# Designing a minibinder against a prophage protein

How can a small helical protein grip a surface that is oily in one place and charged in the next? The site on this prophage protein combined hydrophobic strands with acidic helices and loops. A binder had to cover the nonpolar side chains while finding partners for any polar groups it buried.

Target sequence: MGRQELLEYLLREIEKCGFEIFAVDILPIPAAVNVDKKLMIYNFKEASPFEIAHELIHILNKDNHRGEYFDAINPQEVRANHEALLLLWEIFEANGGTYEYFNVFVDTTDAPFELAYSIISKEYSEIHDYIVDYISYFNVLESVNIYHFLDHYHLNYCLYELAEKEFKKIFKVA

Starting design, a 76-residue minibinder: MTEKEKEAMALIKQTFENKGFTEEELKRLARIIEGLVDDDYFDISGEDPEAGKSARRILKSLAEFLKEKLKKFEKK

Structure prediction before any mutation:
């Protein structure tokens, strides 16, 4: 799916939520949305699929920011970024995308590279092998210090939640 | 408004003059922008609280500009 087709898909999903959308090329910002009023305006020359997906996540989660502006450390904004990437990745996979085409995914979506890398990358797909090696090396049976694991393999701490989930999957099978 | 915000608004006004929006398009756009800025919040892509405040100020200025343009159509 190309960039324009992806944008149109995301905008259609927003319209399905009952939103009235106006497209222009005169905004100094990519997009603005009011979840309570179901109104959206976006710059059709500037808005990226990542930015539109981010707003779609706020819509789906019915997020309310009473009297507050966007803040990168706001839990709702952090959640929206993560869920937007997962949504976009799901669409990418449904259209034949694989981890081998990660750079195509980032280029198509304009997702922030480090954020996408921490969540989706080839190293994400390889974390299972690190976990198996760690369990064997340290003879781990039922619990693990996730930070010790990450430090041992020089892995970024943004992988904490992924590692935790994957360890839990392995311990369940065992 | 900051100097950057004034420059952005000037560019926006010039762009509106060049595009030749219909009365119907102007009414719809004005309603949407006014609705967006009516609350104490809106969401945009951005990581800086000052960018969000700047965007709100620019959108409010645009809402007022569109109201003025629409007066010319409605007064007949």
């Amino acid at each position: 799916m190309g960039r324009q087709e992806l944008l149109e898909y995301l905008l259609r999903e927003i319209e399905k939520c009952g939103f009235e959308i106006f497209a222009v090329d005169i905004l100094p910002i990519p997009a603005a949305v009011n979840v309570d009023k179901k109104l959206m305006i976006y710059n059709f020359k500037e808005a990226s699929p990542f930015e539109i997906a981010h707003e779609l996540i706020h819509i789906l989660n019915k997020d309310n920011h009473r009297g507050e502006y966007f803040d990168a450390i706001n839990p709702q904004e952090v959640r929206a970024n993560h869920e937007a990437l997962l949504l976009l990745w799901e669409i990418f996979e449904a259209n034949g995308g694989t981890y081998e085409y990660f750079n195509v995914f980032v280029d198509t979506t304009d997702a922030p590279f480090e954020l996408a890398y921490s969540i989706i990358s080839k190293e994400y797909s390889e974390i299972h092998d690190y976990i198996v090696d760690y369990i064997s090396y340290f003879n781990v049976l039922e619990s693990v210090n996730i930070y010790h694991f990450l430090d041992h393999y020089h892995l970024n701490y943004c992988l904490y939640e992924l590692a935790e989930k994957e360890f839990k999957k392995i311990f369940k099978v065992a | 408004m900051t100097e950057k915000e004034k420059e952005a608004m000037a560019l926006i006004k010039q762009t509106f003059e060049n595009k030749g929006f219909t009365e119907e398009e102007l009414k719809r756009l004005a309603r949407i922008i006014e609705g967006l800025v009516d609350d104490d919040y809106f969401d945009i892509s951005g990581e800086d609280p000052e960018a969000g405040k700047s965007a709100r100020r620019i959108l409010k200025s645009l809402a007022e500009f569109l109201k003025e343009k629409l007066k010319k159509f409605e007064k007949k």

All structures and binding outcomes described here came from prediction, not experiment. In each round a script made several substitutions in the baseline, the best design so far. Substituted residues always belong to the binder, and the partners they contact belong to the target.

## Round 1: G35Q, E47L, A55F

With G35Q, E47L and A55F, the predicted interaction suffered badly, and no reliable complex emerged. G35 in helix 2 had skirted the target's N34, K37 and L39, loop residue E47 had grazed F70, and A55 in helix 3 had rested against I29. Bulk replacing glycine and alanine may have crowded the interface.

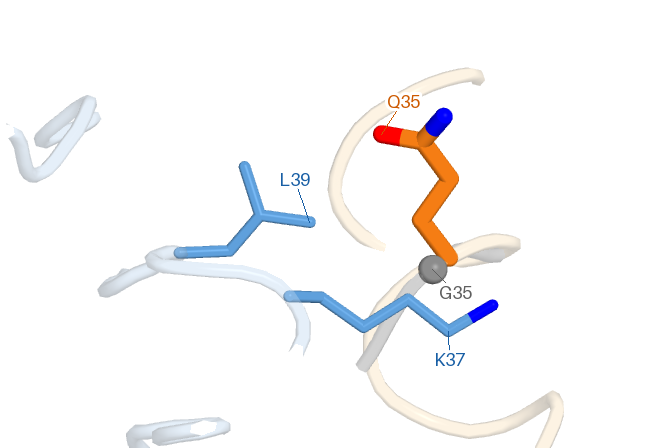
G35Q near the target's K37 and L39, with the old side chain gray, the new one orange and target residues blue. The close-ups each come from a single predicted structure, whose polar contacts are dashed; some don't hold up in repeat predictions, and the text doesn't count them.

## Round 2: D40N, Y41K, D43H

When it came to the loop substitutions D40N, Y41K and D43H, predicted binding got better. D43 had held a negative charge near the target's E55 and E77. Histidine hydrogen-bonded to both and kept the backbone bond to V33, plausibly turning repulsion into attraction. N40 added a backbone bond to G67, while K41 retained tyrosine's contact with H65. This variant became the baseline.

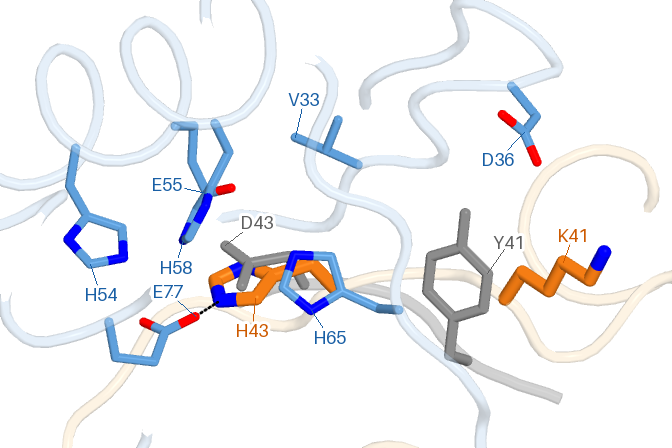
D43H and Y41K with the target's V33, E55, H58, H65 and E77.

## Round 3: R31Q, D38R, N40Q, D48K

R31Q, D38R, N40Q and D48K were predicted to make a much poorer binder, with no dependable placement. In helix 2, R31 had formed a salt bridge with the target's E20, and D38 with K37. Glutamine removed one charge and arginine reversed the other, possibly repelling K37. N40 had bonded to G67, while D48 had no regular partner.

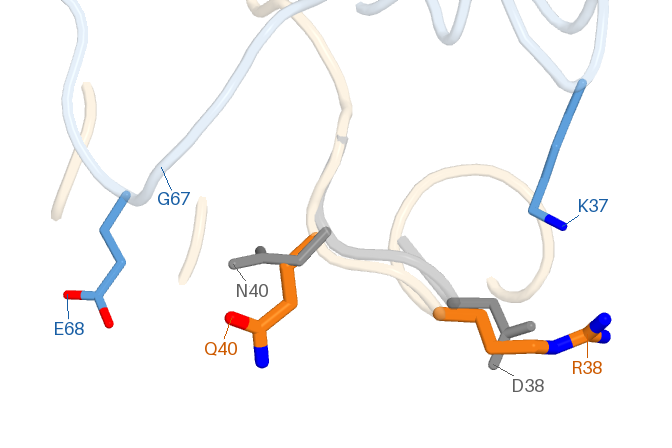
N40Q and D38R with the target's K37, G67 and E68.

## Round 4: E25N, R31L, L36M

Carrying E25N, R31L and L36M, the binder was expected to bind far more weakly, and its position was uncertain. E25 had only brushed the target's F22, but R31 had paired with E20, which leucine could not do. L36 had nestled among V33, N34, L39 and I41, where flexible methionine may have fitted less well.

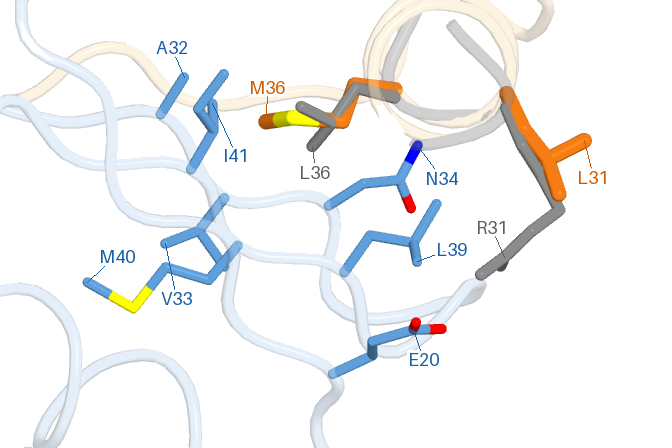
L36M and R31L with the target's E20, V33, N34, L39 and I41.

## Round 5: R28T, L36R, D48G, R56K

R28T, L36R, D48G and R56K were expected to weaken the complex greatly, and no trustworthy structure resulted. R28 in helix 2 had engaged the target's E20, I21 and F22, probably beyond threonine's reach. L36R put a charge at a largely hydrophobic contact. R56 had lain against G67, and D48 had been free.

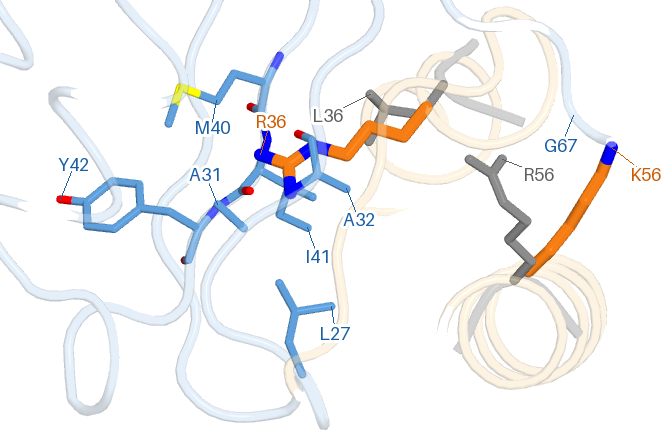
L36R and R56K, overlaid on the baseline pose, with the target's A32, M40, I41 and G67.

## Round 6: T15K, D38A, P49D

The modelled interaction benefited from T15K, D38A and P49D. In helix 1, K15 touched the target's I26 as threonine had. A38 gave up the salt bridge to K37, and D49 in helix 3 lost proline's contact with D71. These changes did not explain the gain, although the loop's new hydrogen bonds, from K41 and H43 to the backbone at the target's D63 and H65, may have helped. All three substitutions were carried forward.

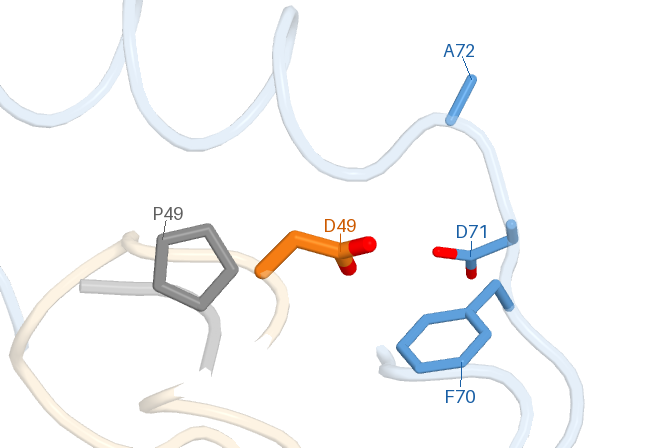
P49D beside the target's F70, D71 and A72.

## Round 7: K15M, I44L, K53E, I58L

For K15M, I44L, K53E and I58L, computed binding got worse. M15 still met the target's I26, and loop residue L44 added A32 to its contact with I29. In helix 3, E53 and L58 settled more closely against F70 and P28. The contacts left the decline unexplained, though E53 brought another acid toward an acidic region.

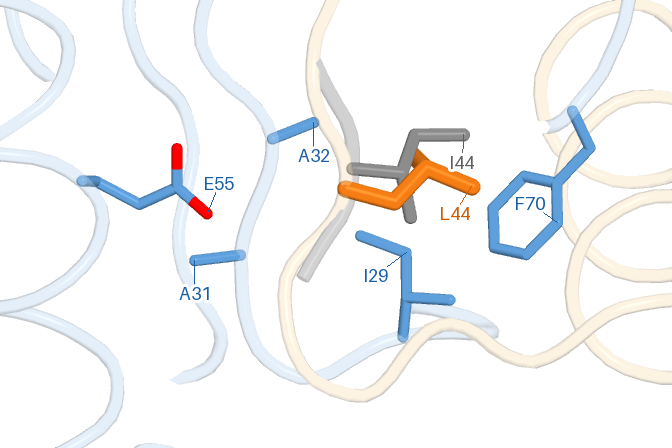
I44L with the target's I29, A31 and A32.

## Round 8: G52K, K53R, R56F

G52K, K53R and R56F, all in helix 3, were predicted to leave binding about unchanged. Unlike glycine, K52 reached the target's E77 to form a salt bridge, and both K52 and R53 leaned on F70. F56 traded arginine's hydrogen bond with H65 for contact with G67 and E68, and two backbone bonds from the binder's loop disappeared. Gains and losses may have cancelled, and the baseline stayed.

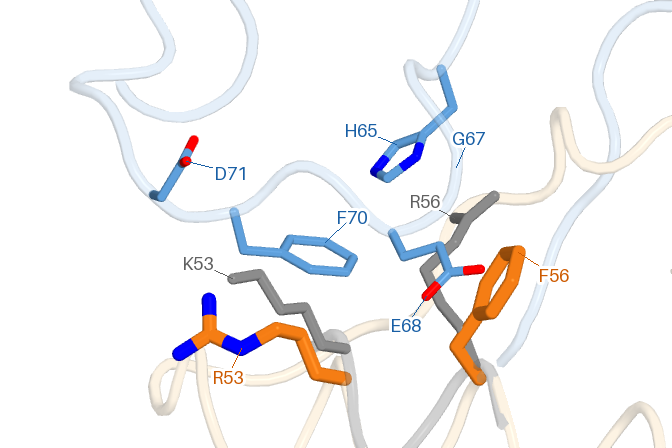
R56F and K53R with the target's H65, G67, E68 and F70.

## Round 9: F21E, R28K, F42G, D49T

With F21E, R28K, F42G and D49T, the binder was modelled as binding much worse. K28 preserved the salt bridge to the target's E20 but lost arginine's hydrogen bond to the I21 backbone, so charge alone did not reproduce the contact. Removing the loop phenylalanines cost packing against I26 (from F21) and N34 (from F42). T49 lost a faint contact with F70.

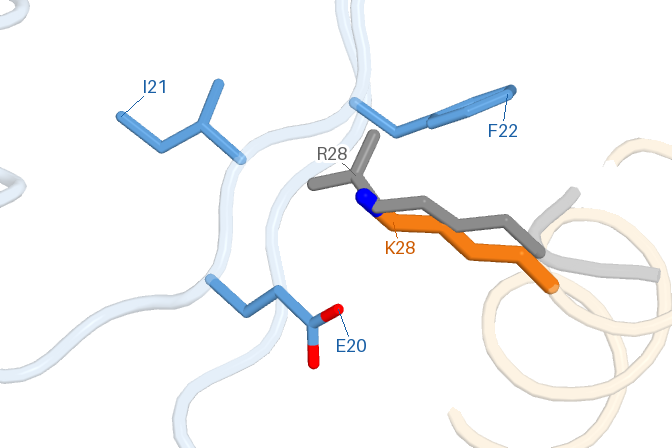
R28K with the target's E20, I21 and F22.

## Round 10: F42S, E47K, G52K, K72E

F42S, E47K, G52K and K72E were expected to strengthen the complex. S42 stayed against the target's N34 and added a hydrogen bond that phenylalanine's ring could not offer. K52 formed salt bridges with D71 and E77, while K47 and E72 had no lasting partners. Both new polar interactions were plausible contributors, although G52K had brought no net gain alongside different substitutions in round 8. This variant became the baseline.

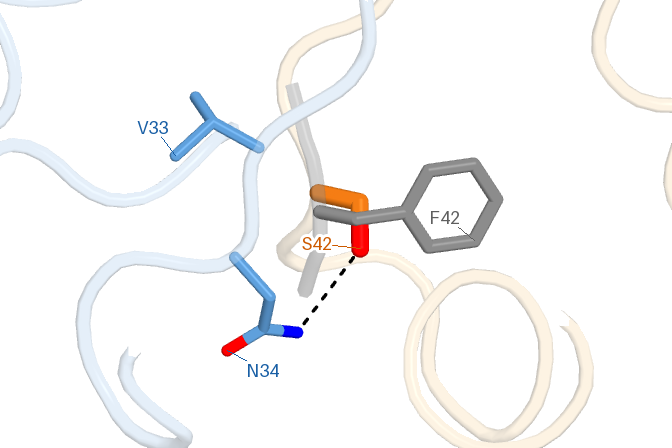
F42S with the target's V33 and N34.

## Round 11: R28E, S42I, D49G

The predicted interaction suffered heavily with R28E, S42I and D49G. E28 still touched the target's F22 but lost the bonds to E20 and I21. I42 exchanged serine's hydrogen bond to N34 for contact with A32. In the current baseline, D49 had lain against F70 and bonded to the D71 backbone despite their like charges, and glycine did neither.

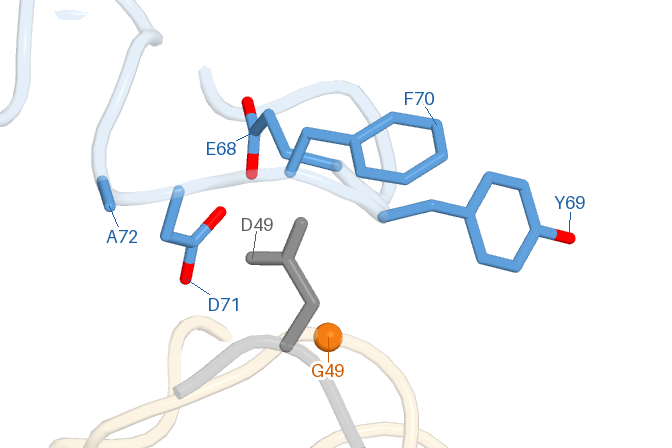
D49G with the target's F70, D71 and A72.

## Round 12: I33M, D39F, L62A

As for I33M, D39F and L62A, predicted binding got far worse, with no credible docking arrangement. Loop residue D39 had hydrogen-bonded to the target's N34 and paired with K37, roles that phenylalanine could not fill. I33 in helix 2 had contacted I41, whereas L62 in helix 3 had scarcely reached L27.

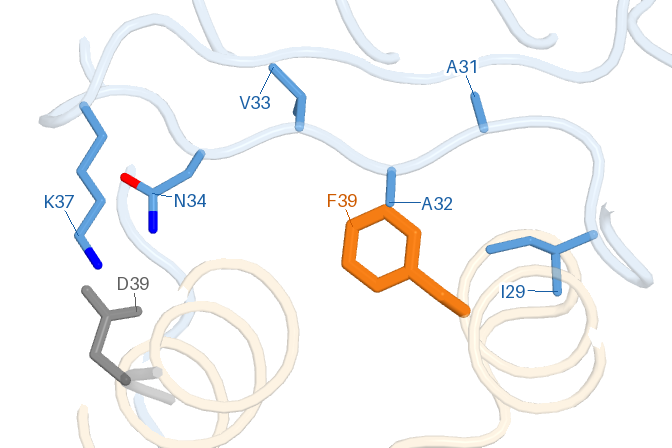
D39F, overlaid on the baseline pose, with the target's V33, N34 and K37.

## Round 13: K15A, R28E, D49G, K53R

K15A, R28E, D49G and K53R were predicted to yield a much poorer binder. E28 now sat near the target's E20, replacing a salt bridge with likely repulsion. G49 again lost F70 and D71, A15 largely withdrew from I26, and R53 found no partner. The pair shared with round 11, R28E and D49G, was the natural suspect.

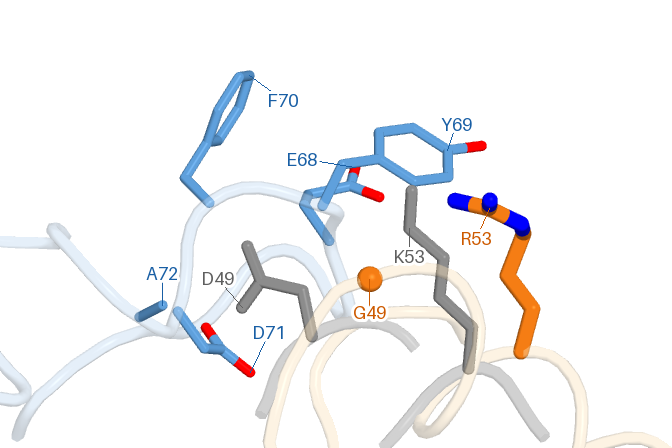
D49G and K53R with the target's E68, F70 and D71.

## Round 14: F21M, L36F, K41R, S45A

Carrying F21M, L36F, K41R and S45A, the binder fell far below the baseline in predicted binding. F36 kept leucine's partners and added the target's M40, while R41 preserved lysine's salt bridge to D36. However, M21 lost V24 and I26, and loop residue A45 lost serine's side-chain bond to the A31 backbone. The binder's R28 also parted from I21, perhaps because the larger F36 shifted helix 2.

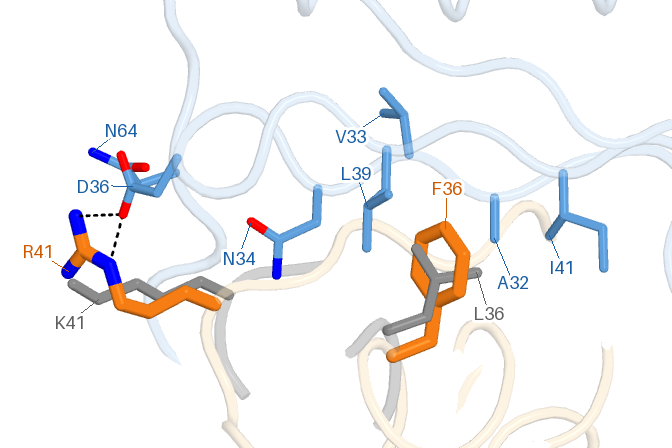
L36F and K41R with the target's N34, D36, L39, I41 and N64.

## Round 15: K19S, I32V, K53R

K19S, I32V and K53R were expected to leave the complex about as stable as before. S19 in helix 1 lost the salt bridge to the target's D25, the shorter V32 in helix 2 loosened against E20 and F22, and R53 remained unpaired. Those contacts appeared dispensable in this combination, but the baseline was retained.

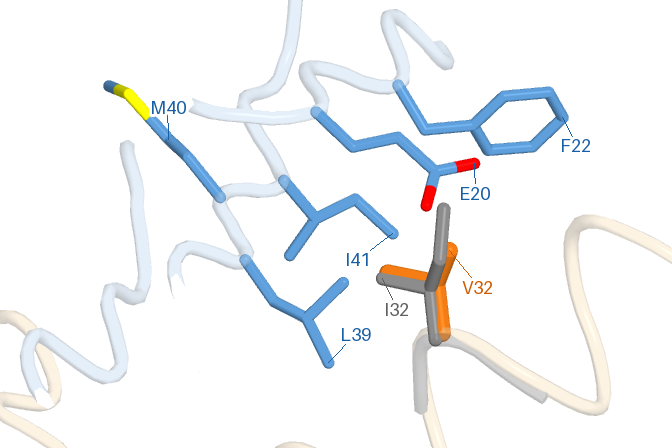
I32V with the target's E20, F22, L39 and I41.

## Round 16: S42D, S45A, K52G, L59I

With S42D, S45A, K52G and L59I, the modelled interaction suffered severely. D42 lost the hydrogen bond to the target's N34, A45 lost the side-chain bond to A31, and G52 lost the salt bridges to D71 and E77. Position 59 in helix 3 remained marginal. The combined loss of polar anchors was the likeliest cause.

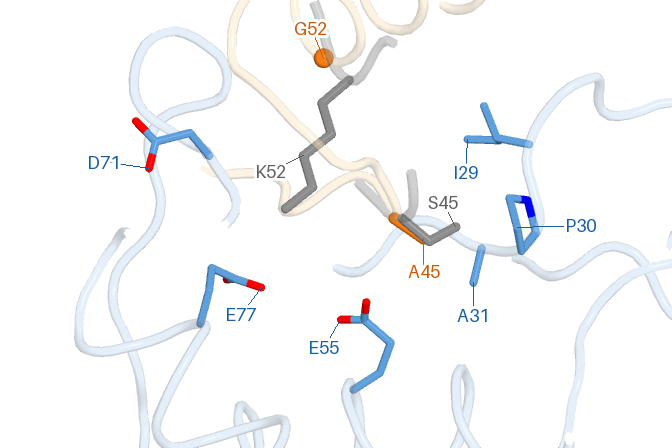
S45A and K52G with the target's P30, A31, D71 and E77.

## Round 17: D39H, S45Y, K52R

When it came to D39H, S45Y and K52R, computed binding got worse. H39 abandoned the target's N34 and K37. Y45 reached E51 and H54 but lost serine's side-chain bond to A31. Although still positive, R52 only skimmed E77 and formed neither of lysine's salt bridges, suggesting that geometry mattered alongside charge.

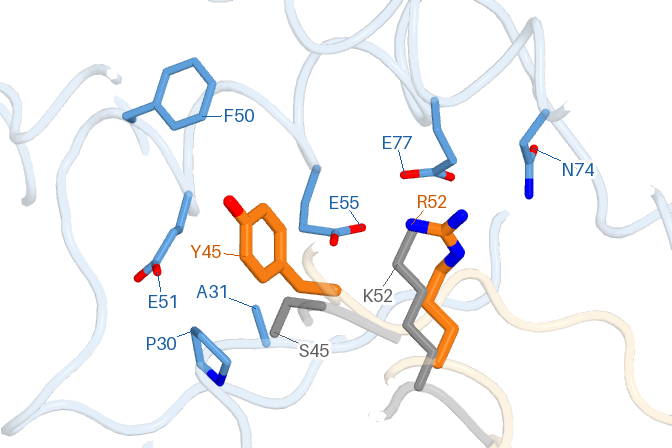
S45Y and K52R with the target's P30, A31, E51 and E77.

## Round 18: K19Y, R28I, K41Y

K19Y, R28I and K41Y were predicted to give a poorer binder. Y19 exchanged the target's D25 for F44, I28 retained only F22, and Y41 kept its backbone bond to H65 but lost D36 and N64. Nonpolar contact apparently failed to repay the lost salt bridges.

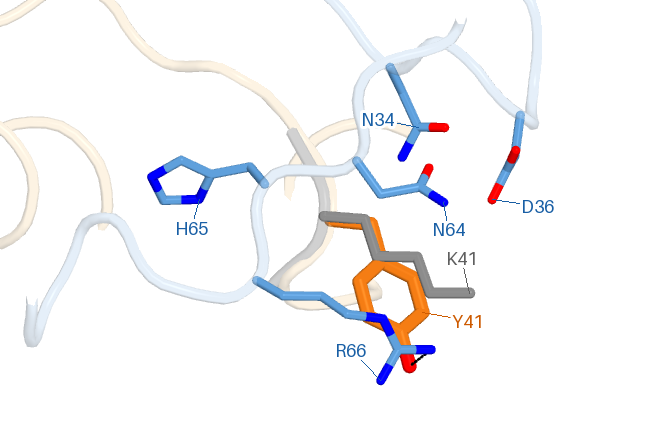
K41Y with the target's D36, N64 and H65.

## What this target wants from a binder

The best design came from round 10 and included the substitutions from rounds 2 and 6. It was predicted to bind far better than the start, with a confidently modelled interface.

Final sequence: MTEKEKEAMALIKQKFENKGFTEEELKRLARIIEGLVADNKSHISGKDDEAKKSARRILKSLAEFLKEKLKEFEKK

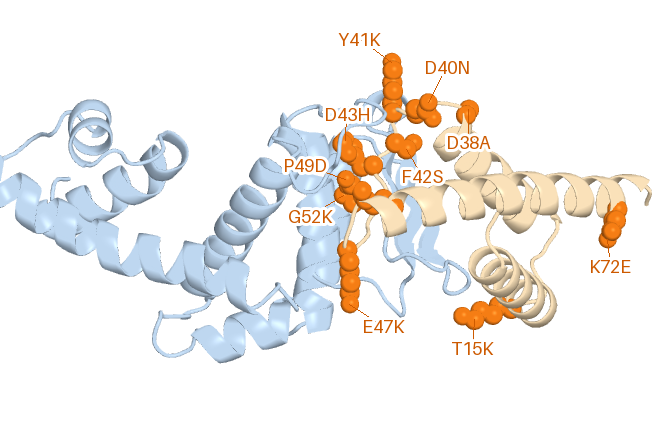
The final complex, with the target pale blue, the binder pale orange and side chains that differ from the start as orange spheres.

Because substitutions always came in groups, each positional preference remained an inference. Along the target's strands, the predictions favored arginine at binder positions 28 and 31 to pair with E20, and a medium-sized aliphatic residue, L36, against V33, L39 and I41. The binder's F21 covered the target's V24 and I26.

In the binder's central loop, the predictions favored polar side chains: D39 for the target's N34 and K37, K41 for D36, small hydroxyl residues at 42 and 45 for N34 and the A31 backbone, and H43 in place of an acid near E55 and E77. In helix 3, they favored K52 facing the target's D71 and E77, with D49 bonding to the D71 backbone.

The predictions argued against an acid at binder position 28, charge or extra bulk at 36, and trading paired polar groups for hydrophobic ones, even where the replacement touched more of the target.